Substitutions in a minibinder against a blue copper domain protein

The target is a blue (type 1) copper domain-containing protein from a Gemmatimonadota bacterium: MRSKWLSLVSGIAGAVLLVSCGGSTSPYSTGGGGGGGGGGHSTTITVGNDFFSPALDTVPAGQVTFTWATPSNGHNVTWDTGPGGLLPLSSSTMMSGTYTQTLQTGTYTYHCTIHVAQAMRGTIVVQ

The starting binder is a helical minibinder of 85 residues: QTPAEEINEIYREYLRQKNGPEAASRYSTPVLTPEEIRLDLELYRRQAERSRRFAETAEDPETARYNAMMFERYTRLVETYERLQ

Computed backbone of the complex, before any changes:
């Protein structure tokens, strides 16, 4: 007599519902490293040695301006993630001046490729 | 035209379209050290490859076109920076 070990819990059919989280990892980064400070709402982000301030920024859709504090060690804004794969043109390495981008609703992450060891990165949440 | 002028033109063209002439007129790259040139070159190569992949995989024609344009821009930057080395 064969025992029927048809589990009644098979009805739960591996509903490891990867409750599809919209097809992307949460856009929130672990927040800025370095001395960039906490969240803000400024449409101007300071590029300092070796940080972005605010490192976590929440803004309306529109322009965001990166402004290099002087003297500067040389930094860039290199975009890592953004809504729909529509990343702005990353900046060159700059020692002064400004770099302005128009951002759409969604979450953007970026970093300075020179200062990876210093965790020089930021997140912009565009609402 | 010099490589520095070409780099500035690439950025100013993009910024003019995206942010208007004021943002474009303020953009200027500094004279870079050899190490900074090498780091920028690596970043542009990575971003070119990323843009190429998104252009090839995008379902939306507008998104594909945007990333194809970005691939071209980053490719021009790579070629210009290679002449600086």
């Amino acid at each position: 007599m064969r025992s029927k070990w048809l589990s009644l819990v098979s009805g739960i059919a591996g509903a490891v519902l990867l409750v599809s989280c919209g097809g992307s990892t949460s856009p929130y980064s672990t927040g800025g490293g370095g001395g960039g400070g906490g969240g803000g709402h400024s449409t101007t982000i300071t590029v300092g040695n070796d940080f972005f301030s605010p490192a976590l920024d929440t803004v309306p859709a529109g322009q965001v301006t990166f402004t290099w504090a002087t003297p500067s060690n040389g930094h860039n804004v290199t975009w890592d993630t953004g809504p729909g794969g529509l990343l702005p043109l990353s900046s060159s390495t700059m020692m002064s001046g400004t770099y302005t981008q128009t951002l759409q609703t969604g979450t953007y992450t970026y970093h300075c490729t020179i200062h990876v060891a210093q965790a020089m990165r930021g997140t912009i949440v565009v609402q | 035209q010099t490589p520095a002028e070409e780099i500035n033109e690439i950025y100013r063209e993009y910024l003019r379209q995206k942010n208007g002439p004021e943002a474009a007129s303020r953009y200027s790259t500094p004279v870079l050290t050899p190490e900074e040139i090498r780091l920028d070159l690596e970043l542009y190569r990575r971003q070119a490859e990323r843009s190429r992949r998104f252009a090839e995989t995008a379902e939306d024609p507008e998104t594909a076109r945007y990333n194809a344009m970005m691939f071209e821009r980053y490719t021009r930057l790579v070629e210009t920076y290679e002449r600086l080395q």

The site centres on the target loop from Gly84 to Met95, where nonpolar Leu86, Leu87, Pro88 and Leu89 precede polar Ser90, Ser91, Ser92 and Thr93. Target strand residues Thr78 to Asp80 and Thr100 to Thr102 also contribute.

All structures and binding changes here are computed predictions, not measurements. Each step alters the reference, the best design so far, and is compared with it. Residues belong to the binder unless marked as the target's.

Step 1 changes aspartate 40 to glycine in helix 3. The aspartate rests against target Thr93 and hydrogen bonds to its side chain and backbone. Is predicted binding better, worse or tied?

Result: Far worse. Gly40 only grazes target Thr93, and Asn19 and Tyr27 lose hydrogen bonds to the target backbone. Glycine probably removes a polar anchor and may also loosen the helix.

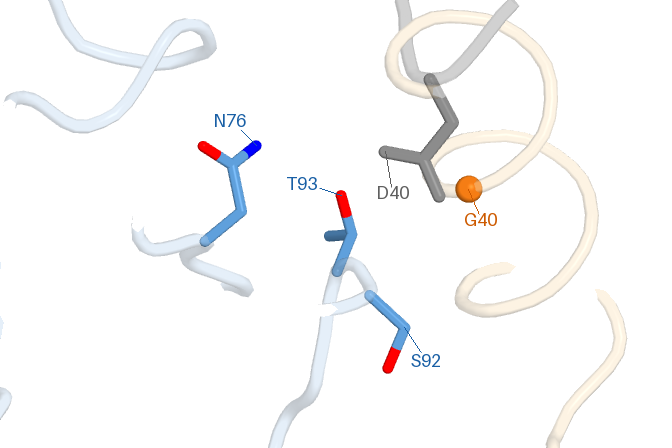
Aspartate 40 to glycine, with the old side chain gray, the new residue orange, and target Asn76, Ser92 and Thr93 blue. In every panel, a dashed line is a polar contact in that particular model; a bond that most other predictions lack is treated as absent in the text.

Step 2 changes lysine 18 to glutamine, leucine 39 to phenylalanine, arginine 50 to serine and tyrosine 74 to tryptophan. Lys18 brushes target Gln101 and Thr102, Leu39 meets target Ile114, and Arg50 meets target Leu87. Tyr74, in helix 4, lies against target Leu89 and hydrogen bonds to target Ser90. Is the variant tighter or looser?

Result: Far looser in the prediction, with no reliable placement on the target. The larger rings may crowd the interface, but no single substitution can be blamed.

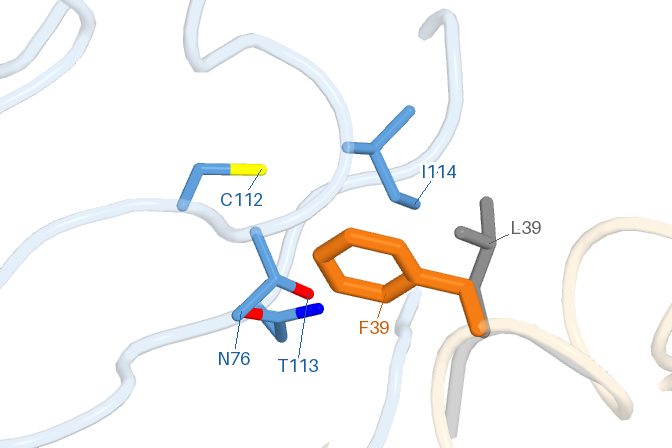
Leucine 39 to phenylalanine, overlaid on the earlier pose, near target Thr113 and Ile114.

Step 3 changes tyrosine 27 to phenylalanine, arginine 50 to leucine, tyrosine 66 to serine and tyrosine 81 to methionine. Tyr27, in a loop, hydrogen bonds to target Ser92, which Tyr81 skims. Arg50 touches target Leu87, and Tyr66 bonds to that residue's backbone while covering target Leu86. Is binding enhanced?

Result: No, predicted binding is greatly diminished, and the complex is uncertain. Giving up contacts at both ends of the target loop may be responsible.

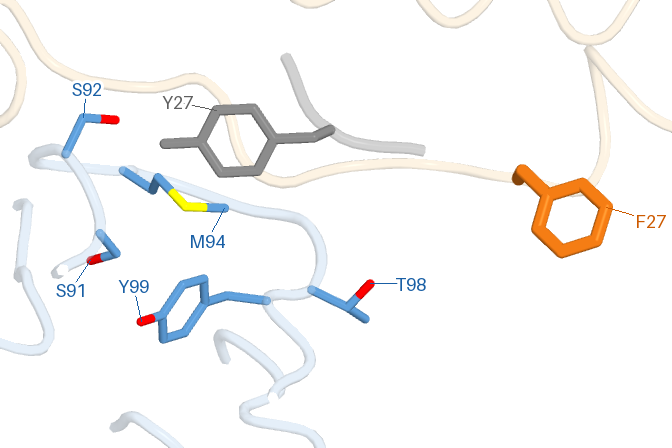
Tyrosine 27 to phenylalanine, overlaid on the earlier pose, near target Ser92 and Met94.

Step 4 changes tyrosine 27 to lysine, glutamate 36 to threonine, tyrosine 44 to histidine and tyrosine 81 to aspartate. Tyr27 contacts target Ser92 and Met94, Glu36 leans on target Thr93, and the other two tyrosines graze target Ser92. Briefly, what happens to binding?

Result: Modelled binding is badly impaired. No dependable pose emerges, so contacts cannot identify the cause.

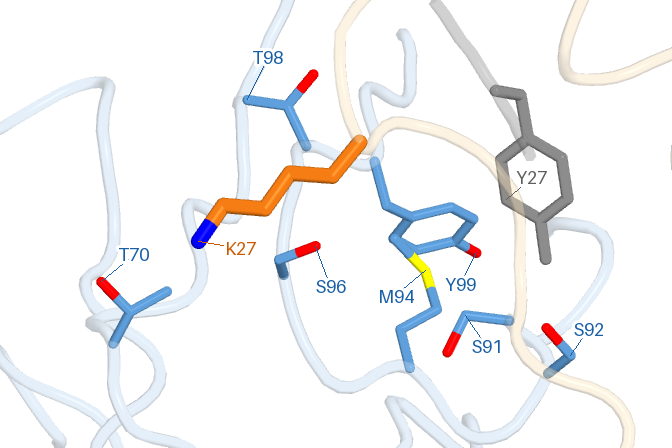
Tyrosine 27 to lysine, overlaid on the earlier pose, near target Ser92, Met94 and Tyr99.

Step 5 changes asparagine 19 to histidine, proline 30 to lysine, asparagine 67 to aspartate and tyrosine 74 to lysine. Asn19 hydrogen bonds to target Thr100 and Thr102, and Pro30 touches target Met94 and Met95. Asn67 skims target Gly85 and Leu86, while Tyr74 holds target Leu89 and Ser90. Does this strengthen binding?

Result: No, computed binding is much weaker, and the binder has no clear position. A charge beside nonpolar target Leu89 could be costly, though its effect is not isolated.

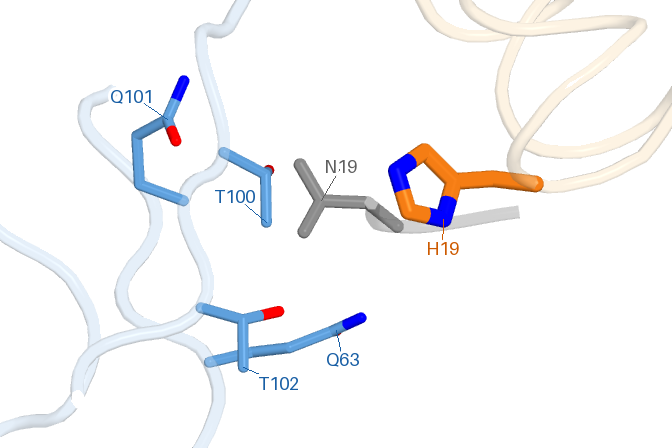
Asparagine 19 to histidine, overlaid on the earlier pose, near target Thr100, Gln101 and Thr102.

Step 6 changes tyrosine 14 to leucine, arginine 26 to phenylalanine, aspartate 40 to glutamate and tyrosine 74 to histidine. Tyr14, Asp40 and Tyr74 hydrogen bond to target Leu89, Thr93 and Ser90 respectively, while Arg26 brushes target Thr98 and Thr100. Would you expect binding to get worse or better?

Result: Much worse, by prediction, with no trustworthy pose. Changing the reach of several side chains plausibly breaks their match to the target loop.

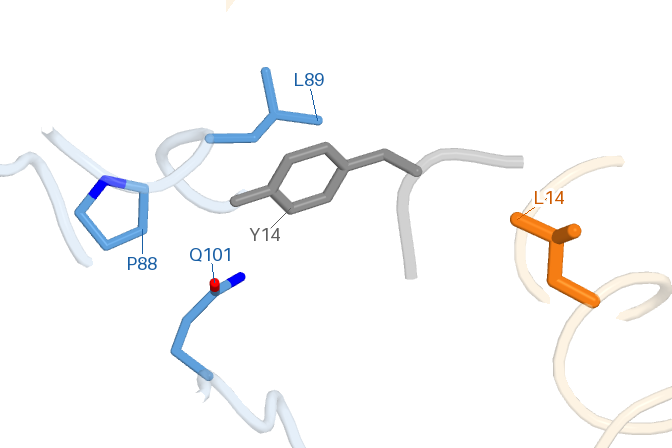
Tyrosine 14 to leucine, overlaid on the earlier pose, near target Pro88, Leu89 and Gln101.

Step 7 changes tyrosine 14 to valine in helix 1. The tyrosine lies against target Pro88, Leu89 and Gln101, hydrogen bonding to the leucine's backbone and to the glutamine. Better, worse or a tie?

Result: Far worse in predicted binding, and the binder cannot be placed reliably. Short, branched valine probably cannot replace either the ring's broad surface or its hydroxyl.

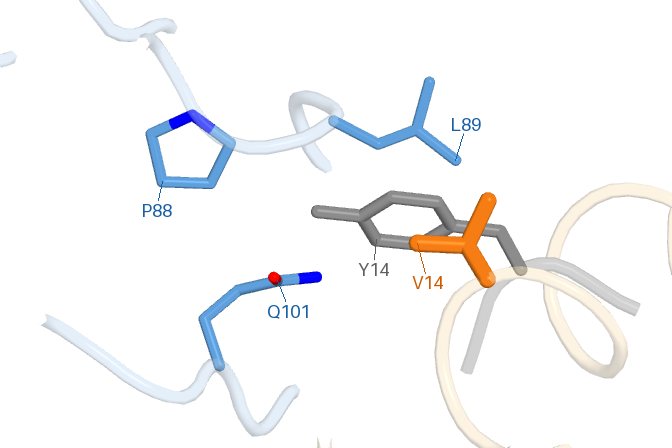
Tyrosine 14 to valine, near target Pro88, Leu89 and Gln101.

Step 8 changes tyrosine 14 to histidine, leucine 32 to tyrosine, leucine 39 to phenylalanine and tyrosine 74 to alanine. Both original tyrosines contact target Leu89, while Leu32 meets target Thr93 and Leu39 meets target Ile114. Is the variant tighter or looser than the reference?

Result: Far looser, as modelled. His14 still touches target Leu89 and Ala74 just reaches it, but neither keeps the tyrosines' hydrogen bonds, a likely part of the loss. Phe39 stays on target Ile114, and Tyr32 finds no lasting partner.

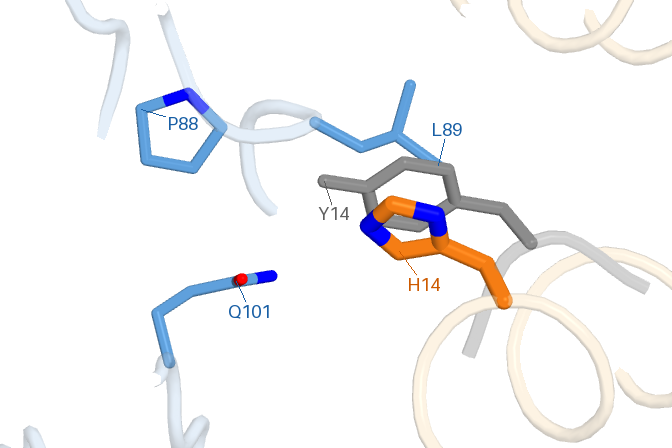
Tyrosine 14 to histidine, near target Pro88, Leu89 and Gln101.

Step 9 changes tyrosine 44 to histidine alone. This helix 3 residue only skims target Ser91 and Ser92. Is binding enhanced?

Result: No, predicted binding is sharply diminished. His44 makes no stable contact, and Tyr11, Asn19 and Tyr27 lose packing against target Ser90, Thr100 and Met94 respectively. The tyrosine may brace the residues that meet the target.

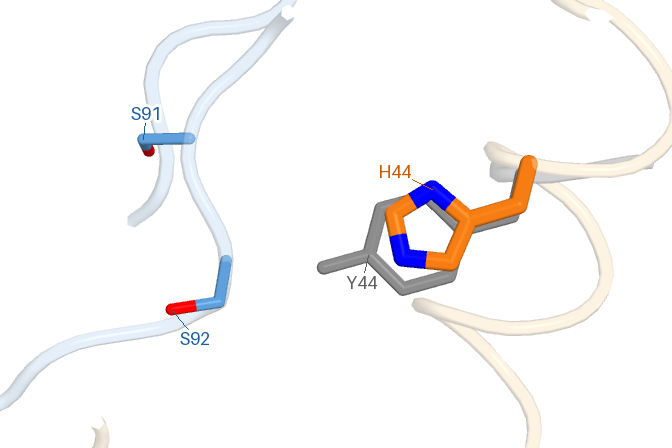
Tyrosine 44 to histidine, near target Ser91 and Ser92.

Step 10 changes tyrosine 74 to leucine. The tyrosine sits against target Leu89 and hydrogen bonds to the side chain and backbone of target Ser90. In short, what is the effect?

Result: Computed binding is severely impaired. Leu74 keeps the nonpolar contact but cannot make the hydrogen bonds, and Gln47 loses its bond to target Trp79. Tyr44 gains bonds to the backbone of target Ser90 and Ser91, apparently too little compensation. Nonpolar packing alone seems insufficient here.

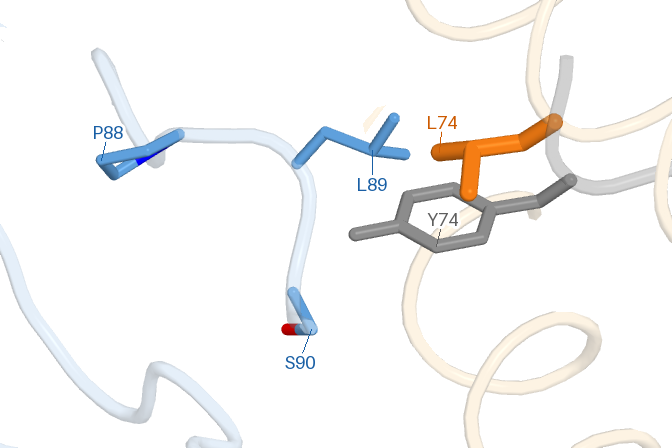
Tyrosine 74 to leucine, near target Pro88, Leu89 and Ser90.

Step 11 changes arginine 26 to tyrosine, tyrosine 27 to arginine, leucine 43 to isoleucine and asparagine 67 to glycine. Tyr27 bonds to target Ser92 and Leu43 rests on target Thr78, while Arg26 and Asn67 make marginal contact. Does binding strengthen?

Result: No, it is predicted to be far weaker, with no settled pose. Isoleucine and glycine may destabilize their helices, but the cause is unresolved.

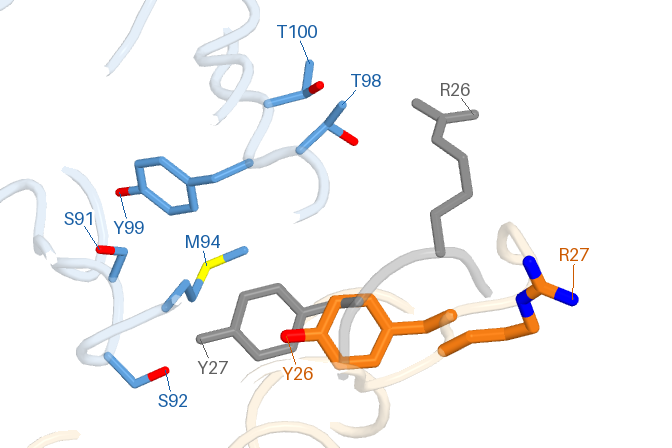
Tyrosine 27 to arginine and arginine 26 to tyrosine, overlaid on the earlier pose, near target Ser92, Met94 and Thr100.

Step 12 changes asparagine 67 to aspartate alone. This helix 4 residue lightly touches target Gly85 and Leu86. Can you tell whether binding gets worse or better?

Result: Much worse, the prediction says, and the complex is poorly defined. Aspartate has a similar shape but trades a hydrogen bond donor for a negative charge, which may suit the target's nearby backbone carbonyls badly.

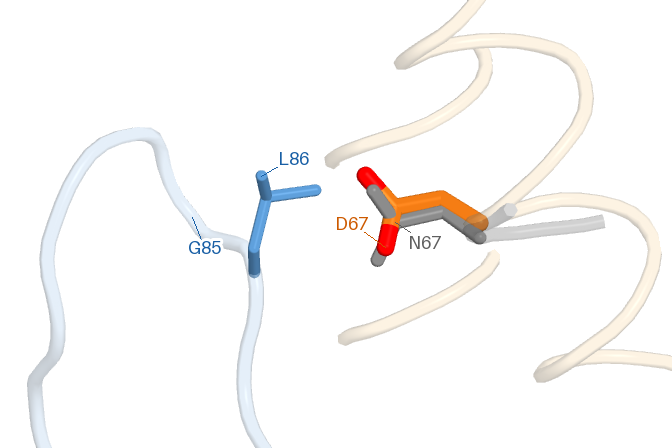
Asparagine 67 to aspartate, overlaid on the earlier pose, near target Gly85 and Leu86.

Step 13, still on the starting design, changes lysine 18 to methionine, proline 30 to lysine, glutamate 36 to methionine and arginine 50 to lysine. Lys18 grazes target Gln101 and Thr102, Pro30 meets target Met94 and Met95, Glu36 meets target Thr93, and Arg50 meets target Leu87. Better, worse or a tie?

Result: Better in predicted binding, and all four substitutions enter the reference. Lys50 hydrogen bonds to the backbone of target Trp79 and Asp80, Met36 lies against target Thr93 and Met95, and Met18 touches target Val9, outside the main site. Lys30 has no consistent partner. An amine facing backbone carbonyls and added nonpolar contact could both help, but the credit cannot be divided.

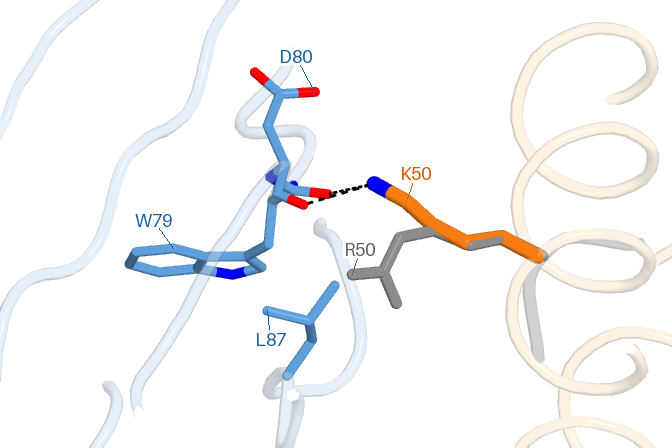
Arginine 50 to lysine, with the old binder overlaid on the new pose, near target Trp79, Asp80 and Leu87.

Step 14 changes arginine 26 to histidine, lysine 30 to tyrosine, asparagine 67 to arginine and arginine 73 to tyrosine. Lys30 lacks a steady contact, and the others only brush the target: Arg26 at target Gln63 and Thr100, Asn67 at target Gly85 and Leu86, and Arg73 at target Leu89. Tighter or looser?

Result: Far looser, as computed. Yet His26 and Arg67 form hydrogen bonds with target Thr98 and Gly84, and Tyr30 and Tyr73 touch target Ser92 and Leu89, respectively. Gln47 loses contacts with target Thr78 and Trp79, which may matter, though contacts do not fully explain the drop.

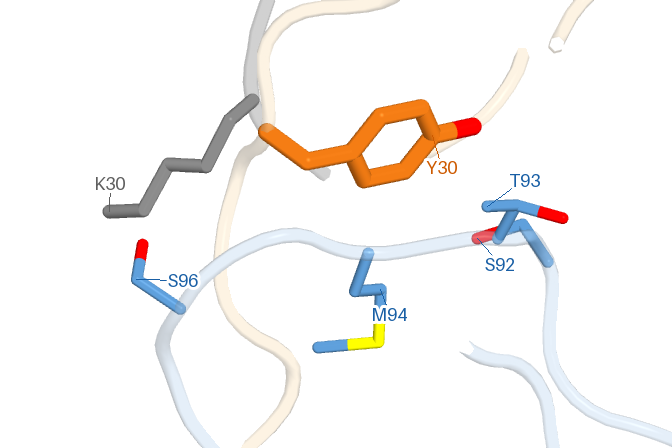
Lysine 30 to tyrosine, near target Ser92, Thr93 and Met94.

Step 15 changes leucine 39 to methionine, lysine 50 to glutamine, aspartate 60 to glutamate and tyrosine 74 to phenylalanine. Leu39 touches target Ile114, Lys50 bonds to target Trp79 and Asp80, and Tyr74 bonds to target Ser90. Asp60, in a loop, has no regular target contact. Is binding enhanced?

Result: No, expected binding is greatly diminished, with no reliable pose. Losing the Tyr74 hydroxyl fits step 10, but the other substitutions may contribute.

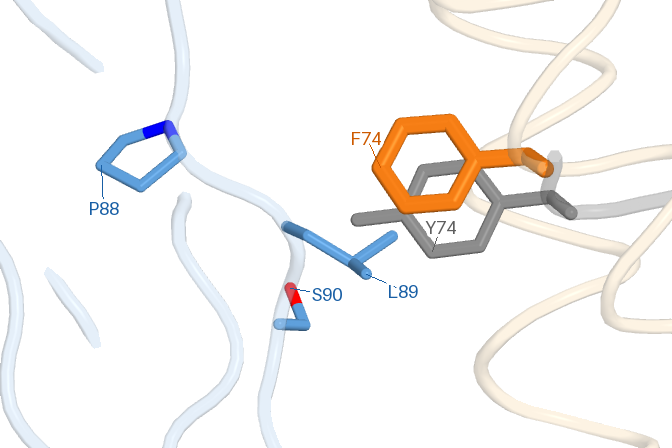
Tyrosine 74 to phenylalanine, overlaid on the earlier pose, near target Pro88, Leu89 and Ser90.

Step 16 changes tyrosine 27 to valine. In the reference, this loop tyrosine hydrogen bonds to target Ser92. Briefly, what does this do to binding?

Result: It improves predicted binding, and the substitution is kept. Val27 makes no persistent target contact, and Tyr11 loses packing against target Ser90, so contacts do not explain the gain. Valine may simply suit the binder's loop better.

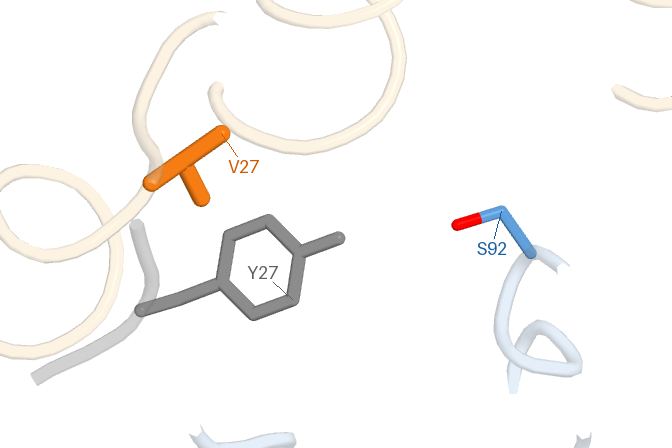
Tyrosine 27 to valine, near target Ser92.

The best design combines steps 13 and 16 and is predicted to bind far better than the start: QTPAEEINEIYREYLRQMNGPEAASRVSTKVLTPEMIRLDLELYRRQAEKSRRFAETAEDPETARYNAMMFERYTRLVETYERLQ

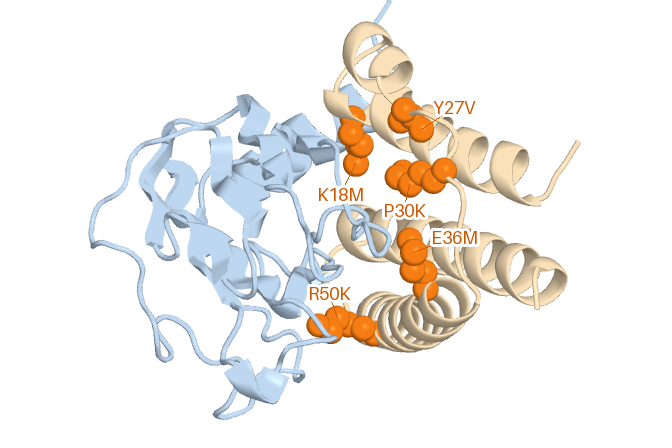
The final complex, with the target pale blue, the binder pale orange and side chains that differ from the start as orange spheres.

The predictions favor side chains that cover the target loop while hydrogen bonding to its backbone: tyrosines at 14 and 74 around target Leu89 and Ser90, and aspartate at 40 against target Thr93. They also favor keeping the ring of Tyr44 and the neutral amide of Asn67, which in the final design bonds to the backbone of target Gly85. Tyr11, Asn19, Gln47 and Tyr66 add backbone hydrogen bonds, and Leu39, Leu43 and Met70 supply nonpolar packing, though none is tested alone.

Met18, Lys30, Met36 and Lys50 are favored as a group, with Lys30 reaching target Met94 in the final model, and valine is favored over tyrosine at 27. The predictions argue against shrinking residues 14, 40, 44 or 74, placing a negative charge at 67, or assuming that added contacts mean tighter binding.